Nanobody variants against an Imm40 family immunity protein

The target is an Imm40 family immunity protein from Weeksellaceae, or possibly one domain of it: MRNNLTYWELLQENGFPMSNINPGSNEFALPIIETLESLKLLDKEKKAILGGDVLVENNGTLIYIYQLLGDEYIYLNWYCDRLKNETYEIYLKRSLSKARKEIENLLKIENQHNKKVYIVLVTEG

The starting binder is a nanobody (VHH): ELQLVESGGGLVQAGGSLTVSCAASGRISDALAMGWSRQAPGKERELVAGIFRSGSTKYADTVKGRFTISRDNAKNTLYLQMNSLKPEDTAMYYCAAIYSDAPRGLKEYWGQGTQVTVSG

Computed backbone of the complex, before any changes:
Amino acid sequence: MRNNLTYWELLQENGFPMSNINPGSNEFALPIIETLESLKLLDKEKKAILGGDVLVENNGTLIYIYQLLGDEYIYLNWYCDRLKNETYEIYLKRSLSKARKEIENLLKIENQHNKKVYIVLVTEG
Amino acid sequence: ELQLVESGGGLVQAGGSLTVSCAASGRISDALAMGWSRQAPGKERELVAGIFRSGSTKYADTVKGRFTISRDNAKNTLYLQMNSLKPEDTAMYYCAAIYSDAPRGLKEYWGQGTQVTVSG
Repeated sequence: MRNNLTYWELLQENGFPMSNINPGSNEFALPIIETLESLKLLDKEKKAILGGDVLVENNGTLIYIYQLLGDEYIYLNWYCDRLKNETYEIYLKRSLSKARKEIENLLKIENQHNKKVYIVLVTEG
Repeated sequence: ELQLVESGGGLVQAGGSLTVSCAASGRISDALAMGWSRQAPGKERELVAGIFRSGSTKYADTVKGRFTISRDNAKNTLYLQMNSLKPEDTAMYYCAAIYSDAPRGLKEYWGQGTQVTVSG
């Protein structure tokens, strides 16, 4: 990954545009490995991660994982809100740590179902 | 807009039982899932129990075997039966309902919470 690449540029170069399935969306989905790599960019840019949505490849496009595998998979989506008295720096670190754990767990899901998994991160700013 | 209102929280001694309820202002039968989450001061909100449209359920390891989630679609009400309560179960308990929102995936609705306090 290029050292001067921004998170937005990574999404533009490597992301699946969510406007393809949600008209009007400005969001992008990345595969698991690229999402893990993006965490370094978000840390550098001081952008906390409010949560993530989980999608899977299906017939050349993406659908939400629960639409393919069933409703019990909607709790793979996660959120991480800032706590009442938490400093932004502590929140940033906590949100990145939680995102890493959630994303790494998705490797297991990818292997279990033999379906390529994509993530949309919801970030500060 | 769907409104969720929790009730039934209160003070209970360790080892006791309590039922919390969540009344919805609209149809819950269309929800993909409903659930209970809890938040203690200074901690993250955590999922405690979920119930899916199919009737399947999911529980946090910390409450499995002690808590039972259920719902009554005709009454638009979600329940959490809490048994063998421990001081660490002390938290604000929030009801949530999750619907499909095709343009943006999922739409979540949350209640204001009901306080459960376990003493002793």

The site centres on the target's helical residues Y66, D71, E72, I74 and Y75, where all three binder CDR loops gather. Binder R53 forms a salt bridge with target D71, and binder framework residue E44 pairs with target R94 and K98.

Structures and outcomes here are all computed, so every statement about binding is a prediction. Numbering is sequential along each chain and follows no antibody scheme. Each candidate is made from, and compared with, the best design so far, called the reference.

1. Problem: Binder G35, in CDR1, grazes target Y75. What does G to I at position 35 do? Solution: The candidate is inferior by the score and is dropped. Its placement on the target is too uncertain to read contacts from, though a branched side chain may lack room here.

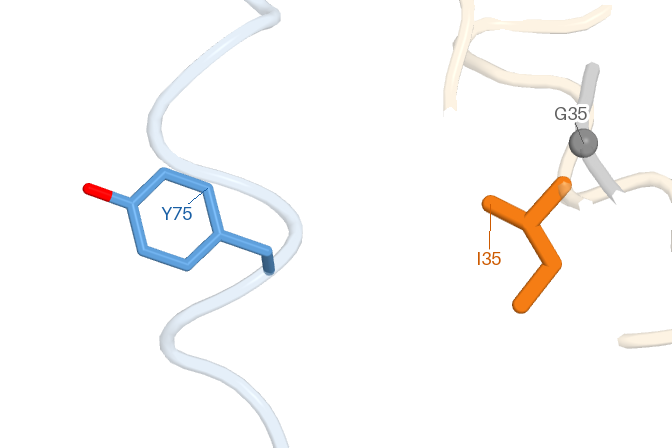
G to I at position 35 beside target Y75, with the old side chain gray, the new one orange and the target blue. Throughout, dashed lines are the polar contacts of just the one model drawn; some don't hold up in repeat predictions, and the text doesn't count them.

2. Problem: Binder G105, in CDR3, makes a backbone hydrogen bond to target Y66. How does G to S at position 105 fare? Solution: It is inferior by the score, and glycine stays. No reliable binding geometry emerges. The loop may depend on glycine's small size or backbone freedom.

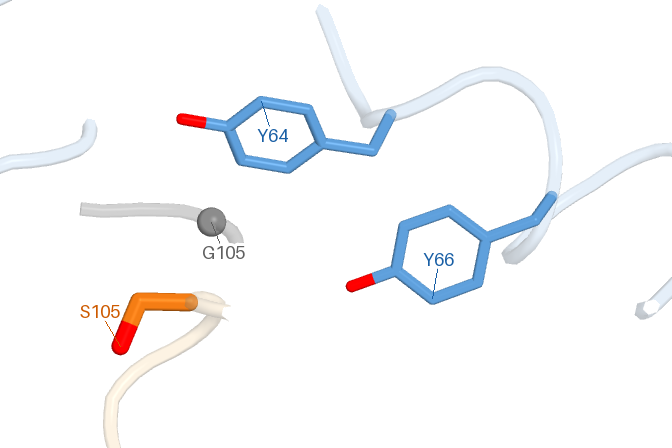
G to S at position 105, with target Y64 and Y66.

3. Problem: Binder E108, in CDR3, has no consistent target contact. What follows from E to R at position 108? Solution: The candidate is superior by the score and becomes the reference. R108 brushes target Y75, N77 and Y79. With contacts so light, the benefit may come from removing a negative charge near a site bearing several acidic residues.

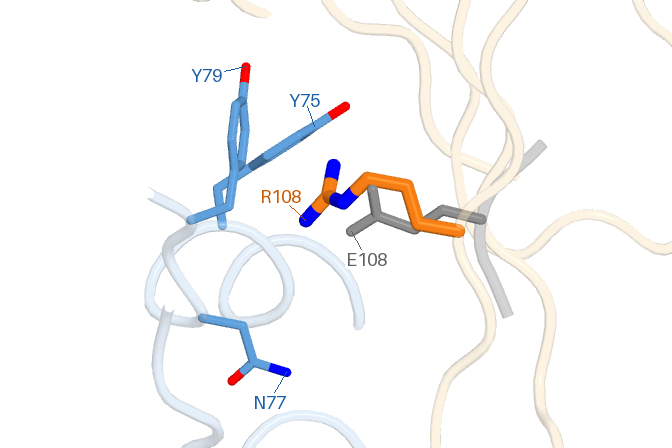
E to R at position 108, with target Y75, N77 and Y79.

4. Problem: Binder M34, in CDR1, only just reaches target Y75. What about M to L at position 34? Solution: The score is about level, so methionine stays. Leucine makes the same marginal contact, suggesting that either hydrophobic residue serves.

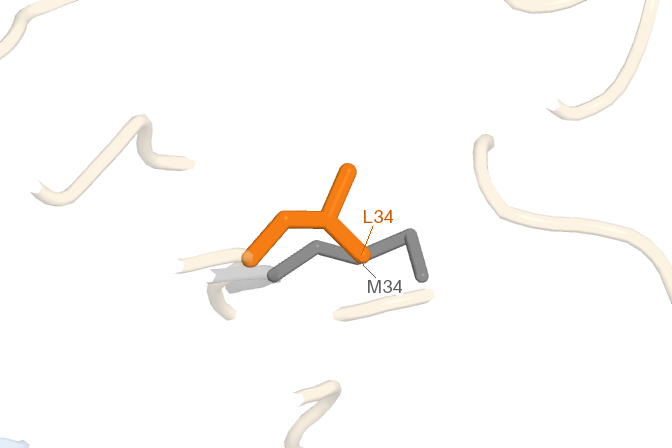
M to L at position 34, with no target residue close enough to draw.

5. Problem: In the reference, binder P103 of CDR3 lightly touches target N22. What does P to I at position 103 bring? Solution: It is superior by the score and is carried forward. I103 makes a backbone hydrogen bond to target N22, and binder F52 gains packing on target I74. Release from proline's constraint may matter more than the isoleucine side chain itself.

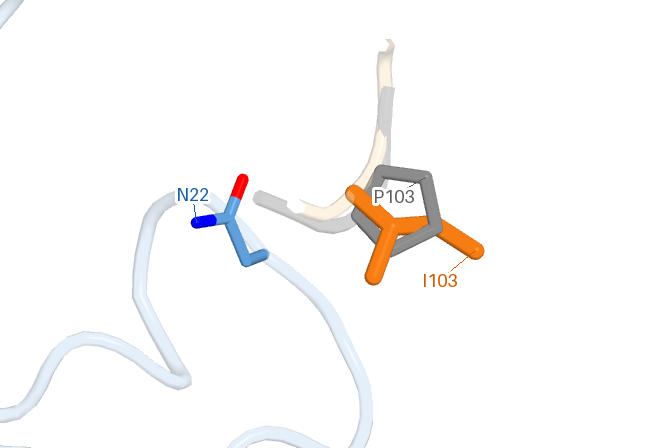
P to I at position 103, with target N22.

6. Problem: Binder A102, in CDR3, skims target N22. How does A to D at position 102 compare? Solution: It roughly ties with the reference and is not kept. D102 also skims that residue, while binder A33 gains packing on target Y75. The position seems peripheral enough to tolerate a charge.

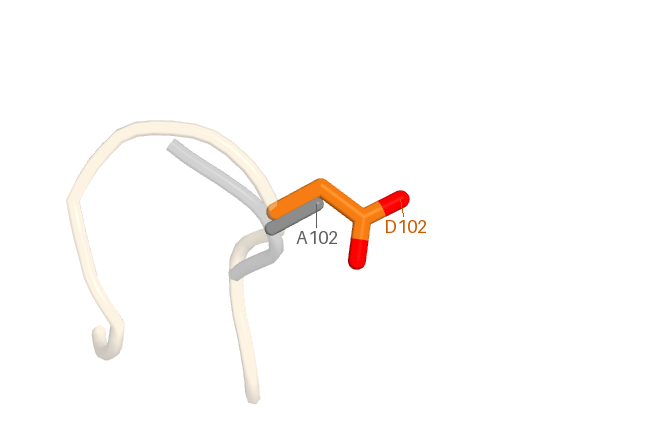
A to D at position 102, with no target residue within drawing range.

7. Problem: Binder S100, in CDR3, has a glancing contact with target Y66. What comes of S to P at position 100? Solution: By the score this candidate is superior, and it becomes the reference. The contact stays just as faint and does not explain the gain. Proline may steady the loop in a suitable shape.

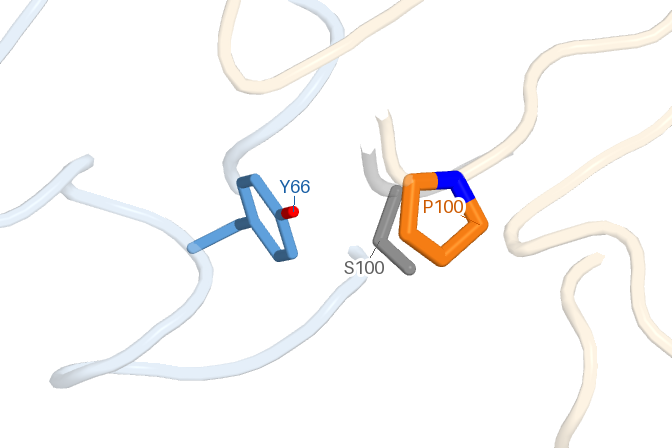
S to P at position 100, with target Y66.

8. Problem: Binder F52, in CDR2, rests against target D71, E72, I74 and Y75. What happens with F to E at position 52? Solution: The candidate is far inferior by the score and is discarded. E52 packs only against target E72, putting like charges together. Binder L32 also loses its packing on target D71, as does binder I98 on target Y75. Repulsion and lost aromatic packing probably both contribute.

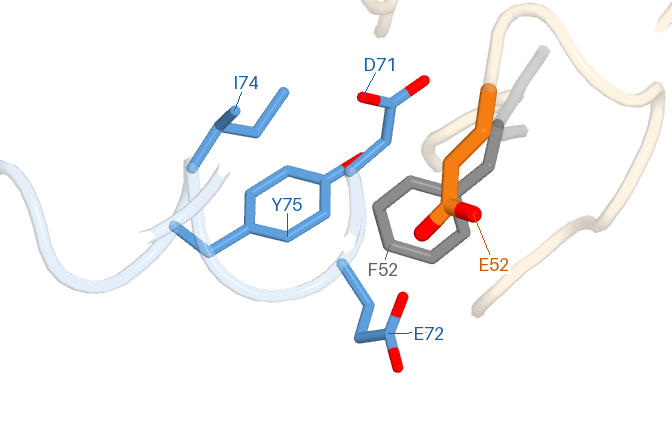
F to E at position 52, with target D71, E72, I74 and Y75.

9. Problem: Binder G50, in CDR2, scarcely meets target Y75. How does G to Y at position 50 turn out? Solution: It is inferior by the score, so the reference stands. Y50 does pack against target Y75, leaving the decline unexplained by contacts. Its ring may crowd neighbouring binder residues.

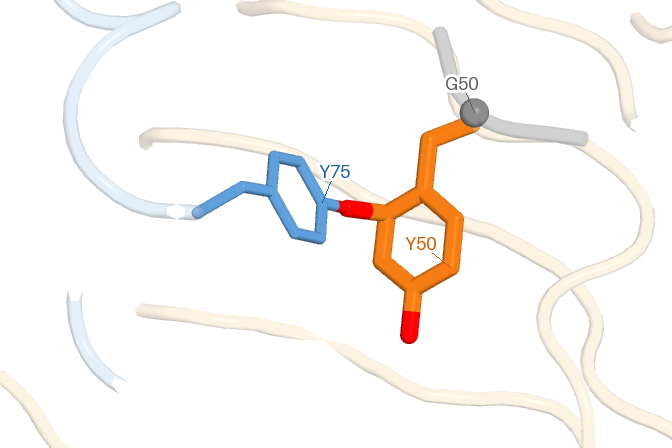
G to Y at position 50, with target Y75.

10. Problem: Binder G105 has its backbone hydrogen bond to target Y66. What is the effect of G to I at position 105? Solution: The result is far inferior by the score, and glycine remains. I105 lies against target D53 and Y64, but the hydrogen bond disappears, as does binder L32's packing on target D71. Together with the serine result, this suggests that the loop needs glycine here.

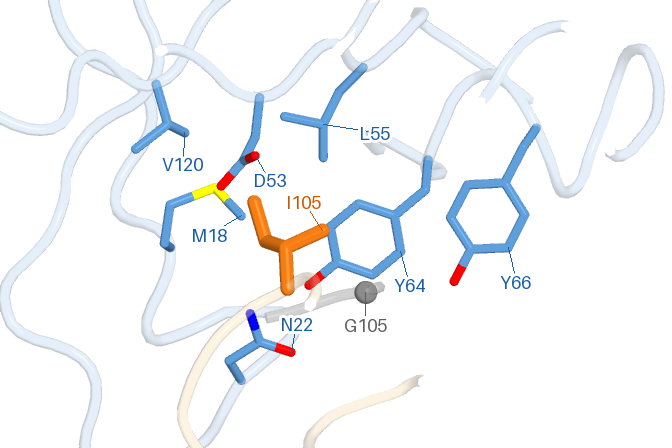
G to I at position 105, with target residues including D53, Y64 and Y66.

11. Problem: Binder R104, in CDR3, forms salt bridges with target E27 and D53. Where does R to N at position 104 lead? Solution: The candidate is inferior by the score and is set aside. N104 makes a backbone hydrogen bond to target Y64 instead, which probably does not offset losing a positive charge beside acidic residues.

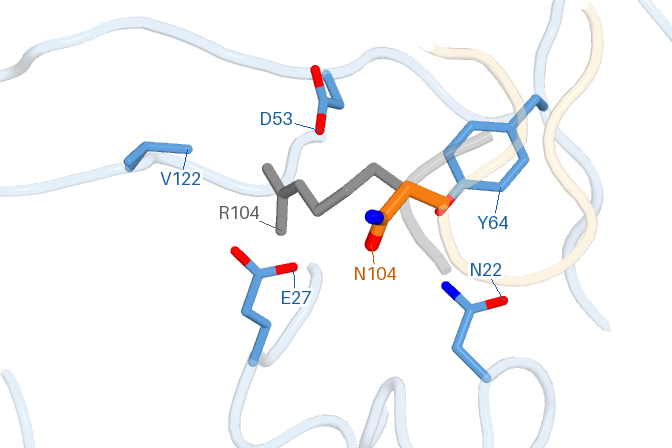
R to N at position 104, with target residues including E27, D53 and Y64.

12. Problem: Binder A102 still grazes target N22, now with binder P100 in place. What does A to D at position 102 do in this setting? Solution: The score is again about level, and alanine stays. D102 keeps the faint contact, and binder L32 loses packing on target D71 at no evident cost.

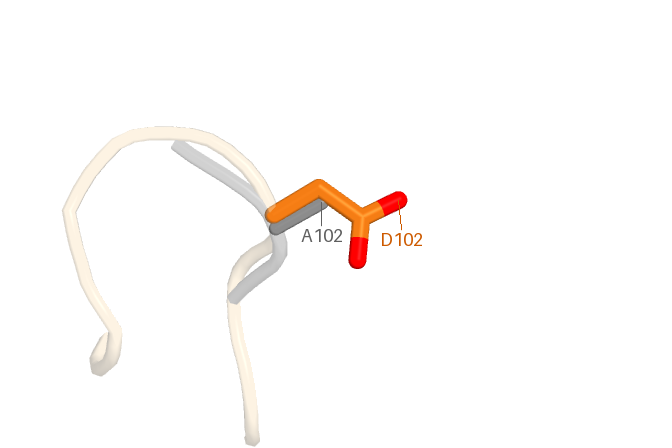
A to D at position 102, with no target residue near enough to show.

13. Problem: Binder P100 brushes target Y66, binder L106 sits against target Y66, I74 and N77, and binder R108 leans on target Y79. How do P to Y at position 100, L to E at position 106 and R to T at position 108 fare together? Solution: The combination is far inferior by the score, and none of it is kept. Y100 grazes target Y66 and Q67, and T108 has no lasting contact. E106 retains target I74 and hydrogen-bonds to target N77, but brings its charge close to target D53. Elsewhere, binder A33 gains packing on target Y75 as binder K58 loses it, binder F52 leaves target I74, and binder R104 gains a backbone hydrogen bond to target Y64. Repulsion is a plausible cause, but no mutation is isolated.

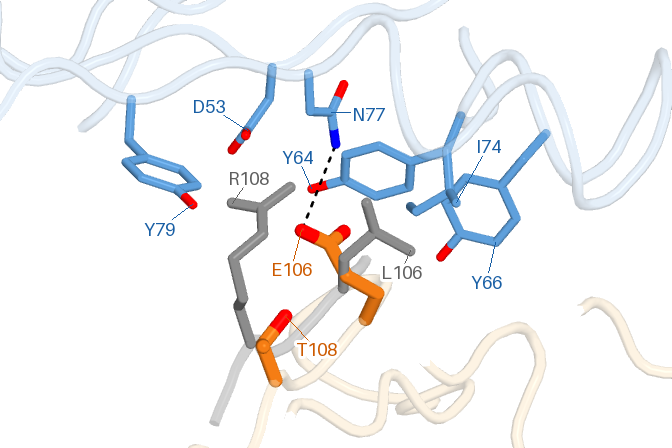
L to E at position 106 and R to T at position 108, with target residues including D53, I74, N77 and Y79.

14. Problem: Binder L32 lies against target Y66, D71 and I74, binder R104 pairs with target E27 and D53, and binder R108 rests on target Y79. What results from L to I at position 32, R to K at position 104 and R to S at position 108? Solution: The candidate is about equal by the score, so the reference holds. I32 keeps leucine's partners, K104 trades the salt bridges for a backbone hydrogen bond to target Y64, and S108 makes no consistent contact. Packing on target Y75 shifts from binder I98 to A33, binder F52 leaves target I74, and binder I103 loses its bond to target N22. Neither arginine seems indispensable, although the mutations could offset one another.

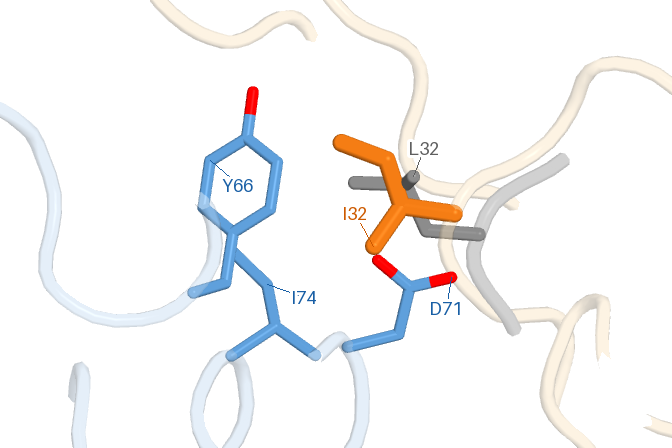
L to I at position 32, with target Y66, D71 and I74.

15. Problem: Binder I98 meets target I74 and Y75, binder I103 has a backbone hydrogen bond to target N22, and binder L106 contacts target Y66, I74 and N77. What do I to V at position 98, I to N at position 103 and L to Y at position 106 do together? Solution: This candidate is superior by the score and becomes the reference. Y106 hydrogen-bonds to target D53 and packs against target D53, I74 and N77. V98 keeps only target I74, and N103 grazes target N22 and P23. Binder R104 exchanges its salt bridge with target D53 for a backbone hydrogen bond to target Y64, and binder F52 loses packing on target I74. Tyrosine's ring and hydroxyl plausibly suit this partly hydrophobic, partly acidic patch, but the credit belongs to the combination.

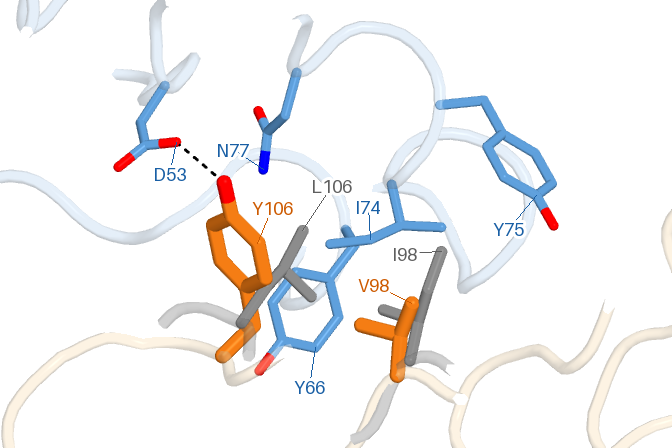
L to Y at position 106 and I to V at position 98, with target D53, Y66, I74, Y75 and N77.

The best design overall is candidate 15, which is far superior to the start by the score: ELQLVESGGGLVQAGGSLTVSCAASGRISDALAMGWSRQAPGKERELVAGIFRSGSTKYADTVKGRFTISRDNAKNTLYLQMNSLKPEDTAMYYCAAVYPDANRGYKRYWGQGTQVTVSG

It differs from the start by binder V98, P100, N103, Y106 and R108, and its interface is predicted with confidence.

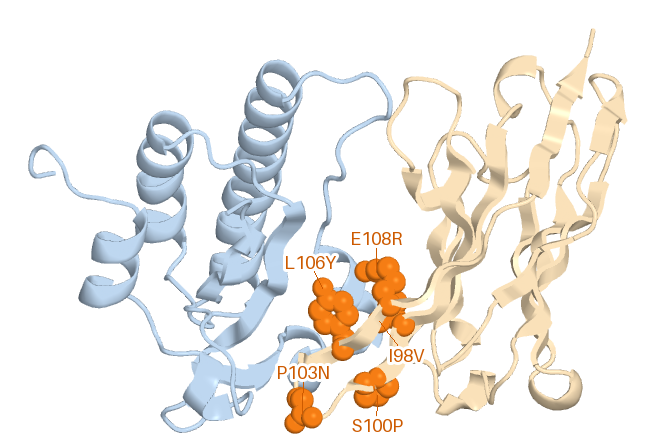
The whole final complex, with the target pale blue, the binder pale orange and side chains that differ from the start as orange spheres.

The predictions favor hydrophobic and aromatic side chains over the target's Y66, I74 and Y75 patch, supplied by binder L32, L47, F52 and V98, with binder K58 alongside. Around this core, binder Y106 offers a hydroxyl to target D53 and binder W110 rests on target Y79. Complementary charges pair binder R53 with target D71, and binder E44 with target R94 and K98, although those binder positions are not varied here.

In CDR3, the predictions favor proline at 100, a replacement for proline at 103, glycine at 105, arginine over glutamate at 108, and probably a positive residue at 104. They disfavor bulky replacements for binder G35 and G50, and an acidic side chain at binder position 52 or, less certainly, 106, where it faces the target's own negative charges.